# Reshaping a minibinder for a zebra mussel helix-turn-helix protein

A lone tryptophan sat at one end of the site, leading into a helical stretch of hydrophobic and positively charged side chains. It belonged to our target, an HTH psq-type domain-containing protein from Dreissena polymorpha.

The target: MSDPPSKRWRVELSLEDKIKLIKESEMLPKPTLKMLSEKYGVGKSTIWDVVRKKSAYIFSVLKVT

The starting 85-residue minibinder: SSSSSALMEMIKDLVIIGLKDIIKVFKKKGLDKKLVKKAKKMLKKVINEPTEKTINEGKKLVIKIYEKYGKEIDEALEKEAAEEQ

Folding the sequences together gives this model.
């Protein structure tokens, strides 16, 4: 209600892009959700879901490799 | 070998992240201390000698630990991430 939507692409990140995102989220200094959202063109909530669930994504990728 | 090399580099990076997170969670929660020692040794091995053999050994260890403790790991890391906001 409060914010009119800017042109935000709600592209579901591929598994490969999620892996790149996870790797970048572990860099020091740690990037903010805003920085990652802008880089990947997805909402902060999408970034948050990947980051907070990173171990599940890592596990799923490793199992198929 | 070019796309195989890129894949192996990705697996290496994920194994390192996975092992670091496992070590952090297990030390904090006092989980399986033998697995912590094993994870620490594997982490050093993958970092210092990043060969296909060591990376695949690290991958198998991460998979094994997550299969047993994945829920605990996920919950601890999610809580930590929320606290860092």
């Amino acid at each position: 209600m409060s914010d009119p939507p800017s042109k935000r692409w709600r592209v579901e990140l591929s598994l490969e892009d999620k892996i790149k995102l996870i790797k970048e989220s572990e860099m020091l200094p740690k990037p903010t959700l805003k920085m990652l959202s802008e880089k990947y063109g997805v909402g902060k909530s999408t970034i948050w879901d990947v980051v907070r669930k990173k171990s599940a994504y890592i596990f799923s990728v490793l199992k198929v490799t | 070998s070019s796309s195989s090399s890129a894949l192996m580099e990705m697996i290496k990076d994920l194994v390192i992240i996975g092992l670091k997170d496992i070590i952090k969670v297990f030390k904090k929660k006092g989980l399986d201390k033998k697995l912590v020692k094993k994870a620490k040794k594997m982490l050093k091995k993958v970092i210092n000698e990043p060969t296909e053999k060591t990376i695949n050994e690290g991958k198998k260890l991460v998979i094994k630990i997550y299969e047993k403790y994945g829920k605990e790991i996920d919950e601890a890391l999610e809580k930590e991430a929320a606290e860092e906001q």

Every structure and binding change here was computed, not measured. Each round mutated the working design, meaning the best binder so far.

## Round 1: A76G, A81L, A82K

We began on binder helix 3, where A81 and A82 rested against that tryptophan, target W48, and A76 had no steady contact. When introduced into this binder, A76G, A81L and A82K improved predicted binding and were kept.

K82 stayed on target W48, while L81 spanned target W48, V51 and R52. Leucine probably covered surface beyond alanine's reach, though its contribution was not isolated.

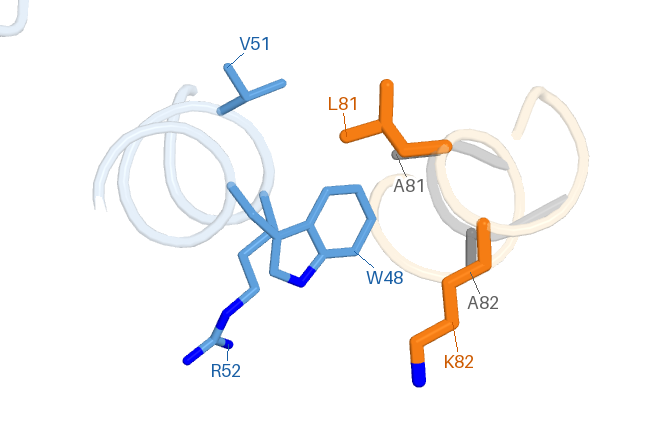
A81L and A82K beside target W48, V51 and R52, with old side chains gray, new ones orange and target residues blue. Throughout, dashed lines are the polar contacts of just the one model drawn; a bond that most other predictions lack is treated as absent in the text.

## Round 2: L7F, I11L, E67A, D74W

On helix 1, L7 grazed target T65 and I11 lay against it. On helix 3, E67 touched target F59 and salt-bridged target K63, while D74 skimmed target R52, S55 and A56. With these mutations present, modelled binding appeared diminished, and they were dropped.

F7 and L11 met target T65, and W74 met target S55 and A56. These contacts perhaps failed to repay the salt bridge and packing lost at position 67.

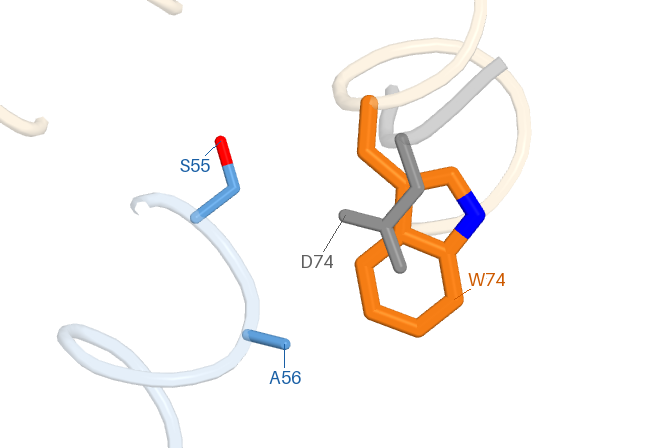
D74W beside target S55 and A56.

## Round 3: L7T, I11Y, G18L, K59Q

L7 and I11 again bordered target T65, and G18, on helix 1, brushed target I58. K59, on helix 3, leaned on target L62 and hydrogen-bonded to T65. This variant's predicted affinity roughly matched that of the working design, which stayed.

Y11 added target L62, L18 reached target S55 and I58, and Q59 still formed hydrogen bonds. Binder V62 lost its contact, so gains and losses may have cancelled.

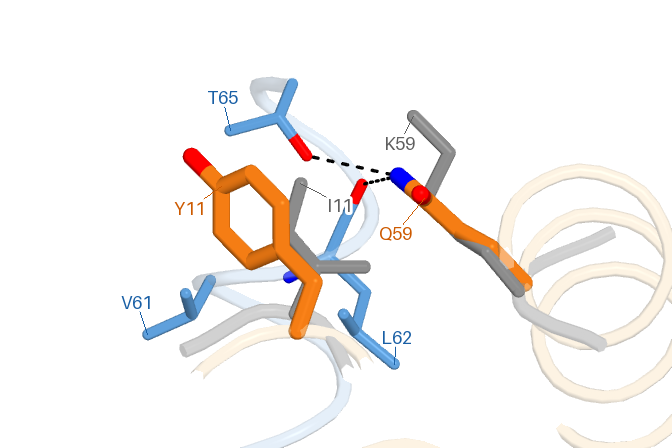
K59Q and I11Y beside target V61, L62 and T65.

## Round 4: K59L, L77F, E78D, E84R

Binder K59 hydrogen-bonded to target T65. Further along helix 3, L77 touched target K54, E78 salt-bridged target R52, and E84 grazed target K30. Per the model, these mutations probably lowered affinity sharply, and they were discarded.

F77 and D78 kept their partners, but L59 lost the hydrogen bonds. R84 bonded to the target backbone while bringing positive charge near target K30. Lost bonds and repulsion were both plausible causes.

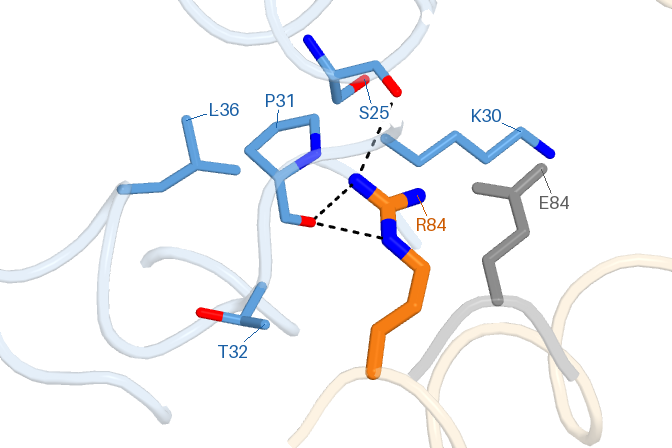
E84R near target S25, K30 and P31, with the old binder laid onto the new pose.

## Round 5: S4A, D74A

S4, on helix 1, had no steady partner, and D74 only skimmed target R52, S55 and A56. Computed affinity following S4A and D74A turned out higher, and both joined the working design.

A4 stayed clear and A74 merely brushed target S55, so contacts did not explain the gain. Alanine's preference for helices may have helped.

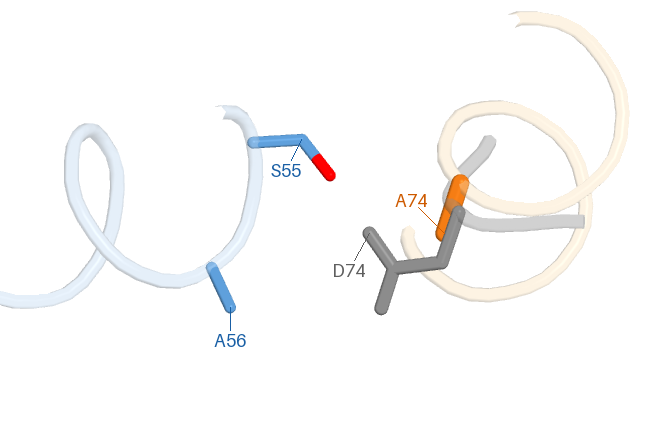
D74A beside target S55 and A56.

## Round 6: G18A, K24R, A39S, K60R

These positions spanned all three binder helices, and none now touched the target steadily. Once introduced, the mutations improved predicted binding and were carried forward.

A18 grazed target I58, while R24 approached the like-charged target K54. Neither clearly accounted for the result, although replacing glycine might have steadied helix 1.

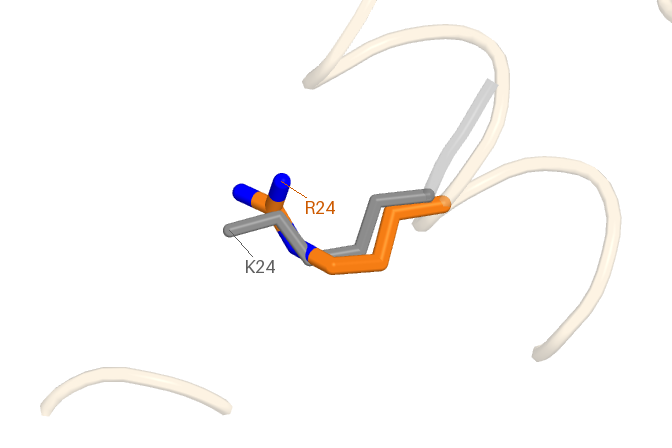
K24R, with no target residue close enough to draw.

## Round 7: V15T, I17K, E78N, Q85V

On helix 1, V15 met target L62, and I17 lay across target K23, E26 and I58. E78 paired with target R52, and the terminal Q85 touched target W48. In this variant, modelled binding appeared greatly diminished, so the working design stood.

K17 gained a salt bridge to target E26, but N78 lost its own, T15 loosened and V85 disengaged. The new charge pair apparently could not cover those losses.

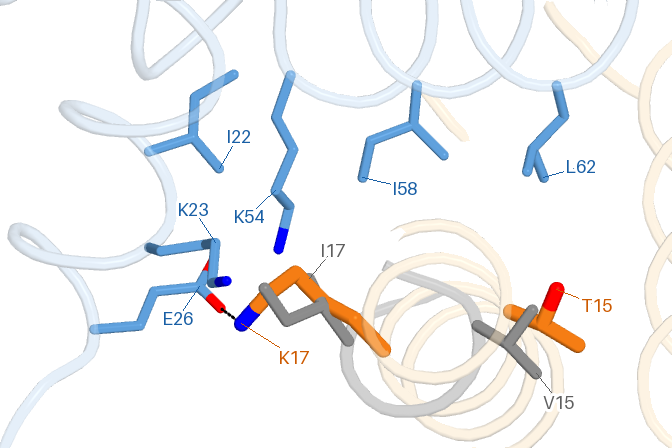
I17K and V15T beside target K23, E26, I58 and L62.

## Round 8: I17H, K59F, Y66F

I17 covered target K23, E26 and I58, K59 held target L62 and T65, and Y66, on helix 3, rested on target S55 and F59. This variant's predicted affinity fell far below the working design's, and it was dropped.

The binder could not be placed reliably, leaving no contacts to explain why.

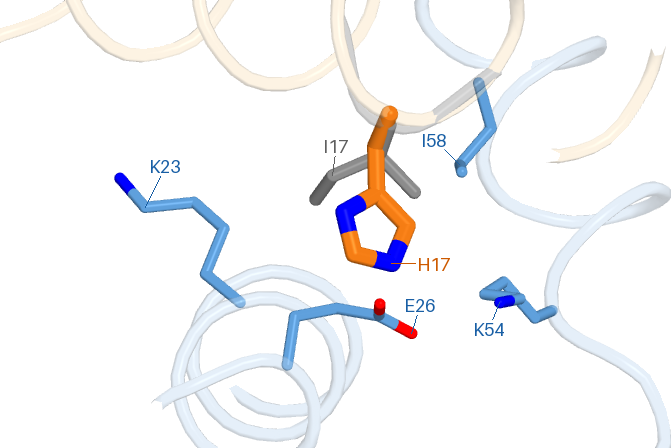
I17H laid onto the earlier pose, near target K23, E26 and I58.

## Round 9: M10V, L14D, L81W

On helix 1, M10 touched target I19 and V61, and L14 nestled among target I19, I58, V61 and L62. L81 covered target W48, V51 and R52. According to the model, these mutations probably cut affinity steeply, and none was kept.

V10 lost its packing, and W81 traded target R52 for L33. D14 salt-bridged target K23 but retained only L62 from the target's hydrophobic cluster, which probably suited a charge poorly.

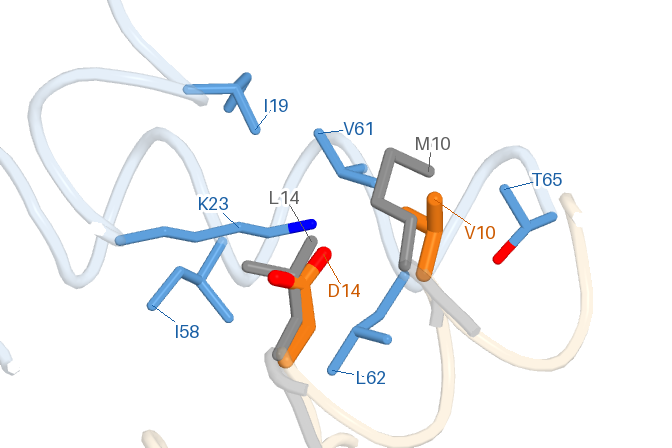
L14D and M10V beside target I19, K23, I58, V61 and L62.

## Round 10: L14F, A74F

L14 occupied that same cluster, while A74 brushed target S55. The predicted outcome was a binder likely much looser than the working design, which remained.

F14 kept target I19, I58 and V61 but lost L62, and F74 settled on target S55 and A56. Either ring may have been too bulky.

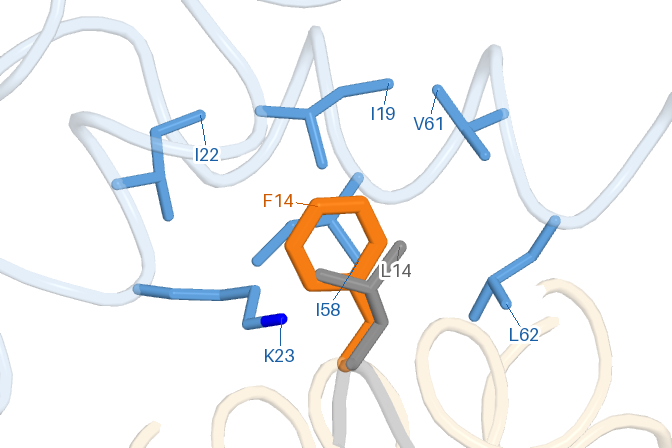
L14F among target I19, I58, V61 and L62.

## Round 11: L7Q, D13K, K59Y

L7 grazed target T65, K59 bonded to its backbone, and D13, on helix 1, salt-bridged target K23. Computed affinity after these mutations turned out far lower, and they were set aside.

No trustworthy pose emerged. Reversing the charge facing target K23 could have caused repulsion, but that remained a guess.

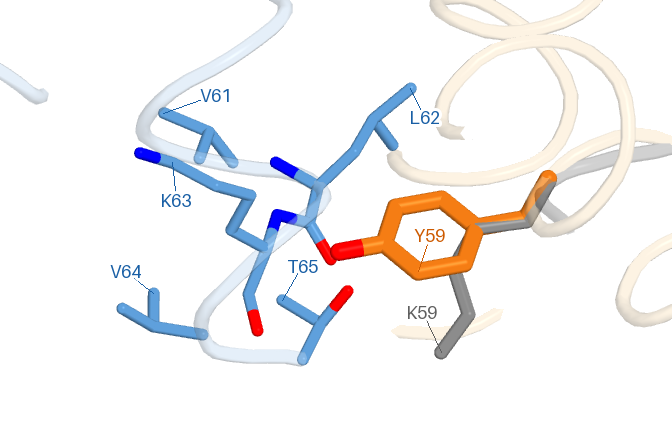
K59Y laid onto the earlier pose, near target L62 and T65.

## Round 12: L14A, Y66W

L14 filled the hydrophobic cluster, and Y66 lay on target S55 and F59. Introduced together, L14A and Y66W impaired predicted binding and were dropped.

W66 kept both partners, whereas A14 lost target I19. Alanine may have underfilled the space, though tryptophan could also have disturbed neighbouring contacts.

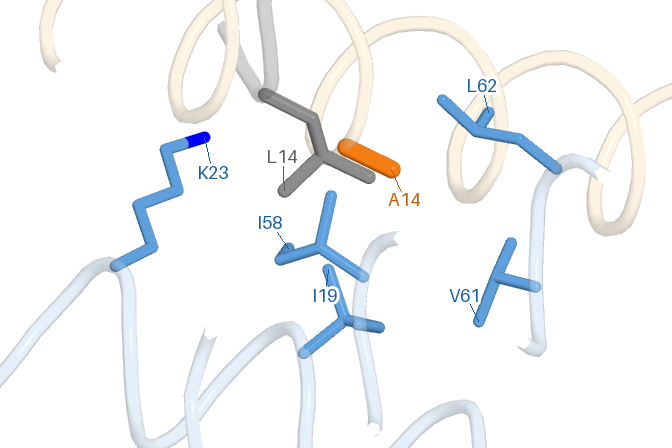
L14A among target I19, I58, V61 and L62.

## Round 13: L14Y, I17F, I73S

L14 and I17 shared target I58, while I73, on helix 3, skimmed target S55. With these mutations, modelled binding appeared severely diminished, and the working design stayed.

The pose was too uncertain to read, although two new rings might have crowded helix 1's contact face.

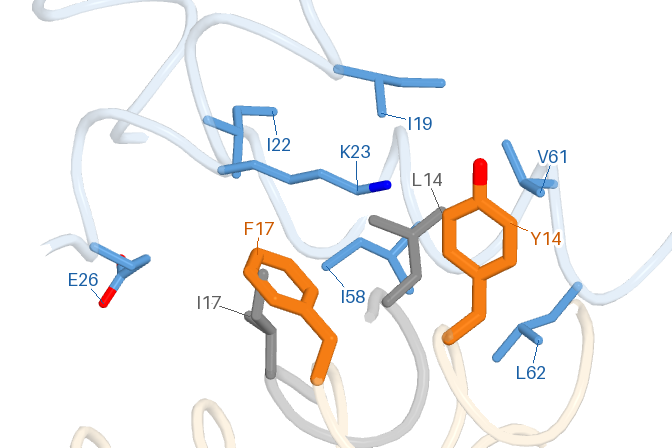
L14Y and I17F laid onto the earlier pose, near target I19, E26 and I58.

## Round 14: A18G, L81A, K82A

These mutations restored starting residues. A18 had brushed target I58, L81 had covered target W48, V51 and R52, and K82 had touched target W48. The variant's predicted affinity decreased relative to the working design, so it was not kept.

G18 lost contact, A81 missed target V51, and A82 only grazed target W48. As in round 1, longer side chains seemed useful near the tryptophan.

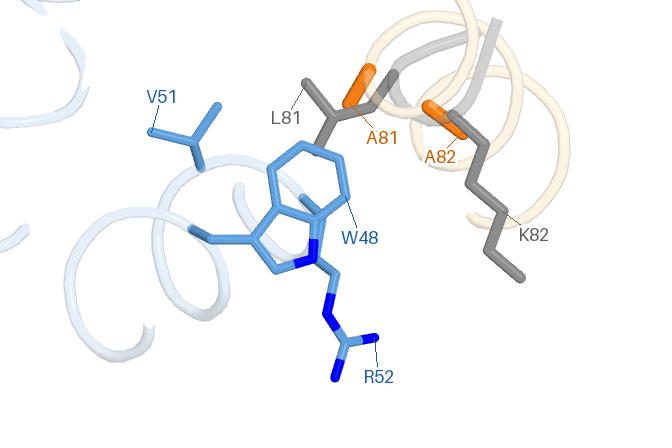
L81A and K82A beside target W48, V51 and R52.

## Round 15: V15T, K20R

V15 rested on target L62, and K20, also on helix 1, had no steady partner. The prediction was a binder likely on par with the working design, which was retained.

T15 eased off target L62 and R20 stayed clear, suggesting that V15T was not the main problem in round 7.

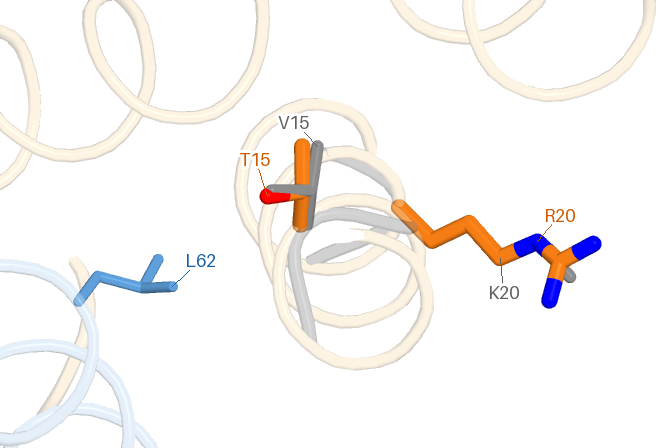
V15T and K20R with target L62.

## Round 16: I11S, I73Y, E78W, K82R

I11 touched target T65, I73 skimmed target S55, E78 paired with target R52, and K82 met target W48. Computed affinity following these mutations turned out much lower, and they were discarded.

S11 kept only glancing contacts, and the other three had no steady ones. Even the unchanged binder L81 lost its partners, suggesting that the end of helix 3 had lifted away.

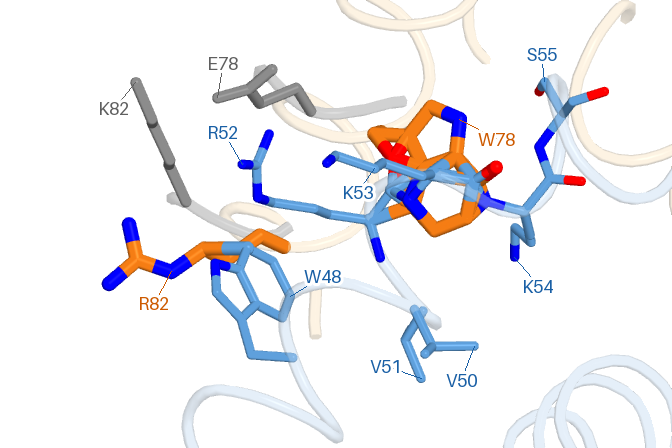
E78W and K82R near target W48, V51 and R52.

## What this target wanted

The overall best design came from round 6 and was predicted to bind far better than the start, with a confidently modelled interface. It carried S4A, G18A, K24R, A39S, K60R, D74A, A76G, A81L and A82K.

Its sequence: SSSASALMEMIKDLVIIALKDIIRVFKKKGLDKKLVKKSKKMLKKVINEPTEKTINEGKRLVIKIYEKYGKEIAEGLEKELKEEQ

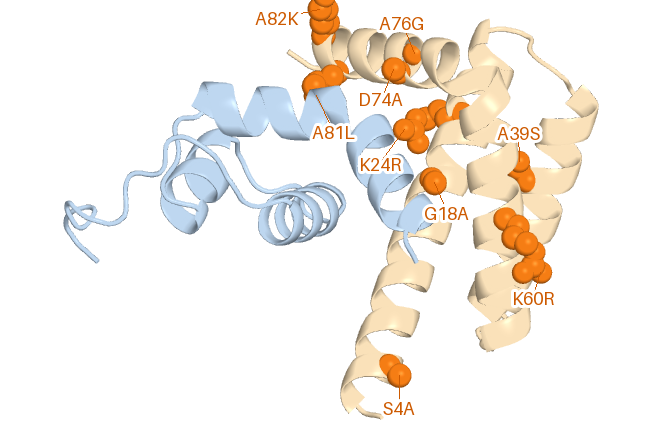
The final complex, with the target pale blue, the binder pale orange and side chains differing from the start as orange spheres.

Because mutations always came in groups, each position's preference remained an inference. On binder helix 1, the predictions favored medium-sized aliphatic side chains: L14 among target I19, I58, V61 and L62, and I17 against target I58. Beside them, acidic D13 paired with target K23.

On binder helix 3, they favored a hydrogen-bonding lysine or glutamine at 59 for target T65, tyrosine at 66 against target F59, and a small residue at 74. They also favored glutamate at 78 for target R52, and leucine at 81 with lysine at 82 around target W48.

The mutations to avoid, by these predictions, were those that charged, shrank or enlarged binder position 14, put rings at 17 or 74, made 59 hydrophobic or aromatic, or replaced the acids at 13 and 78.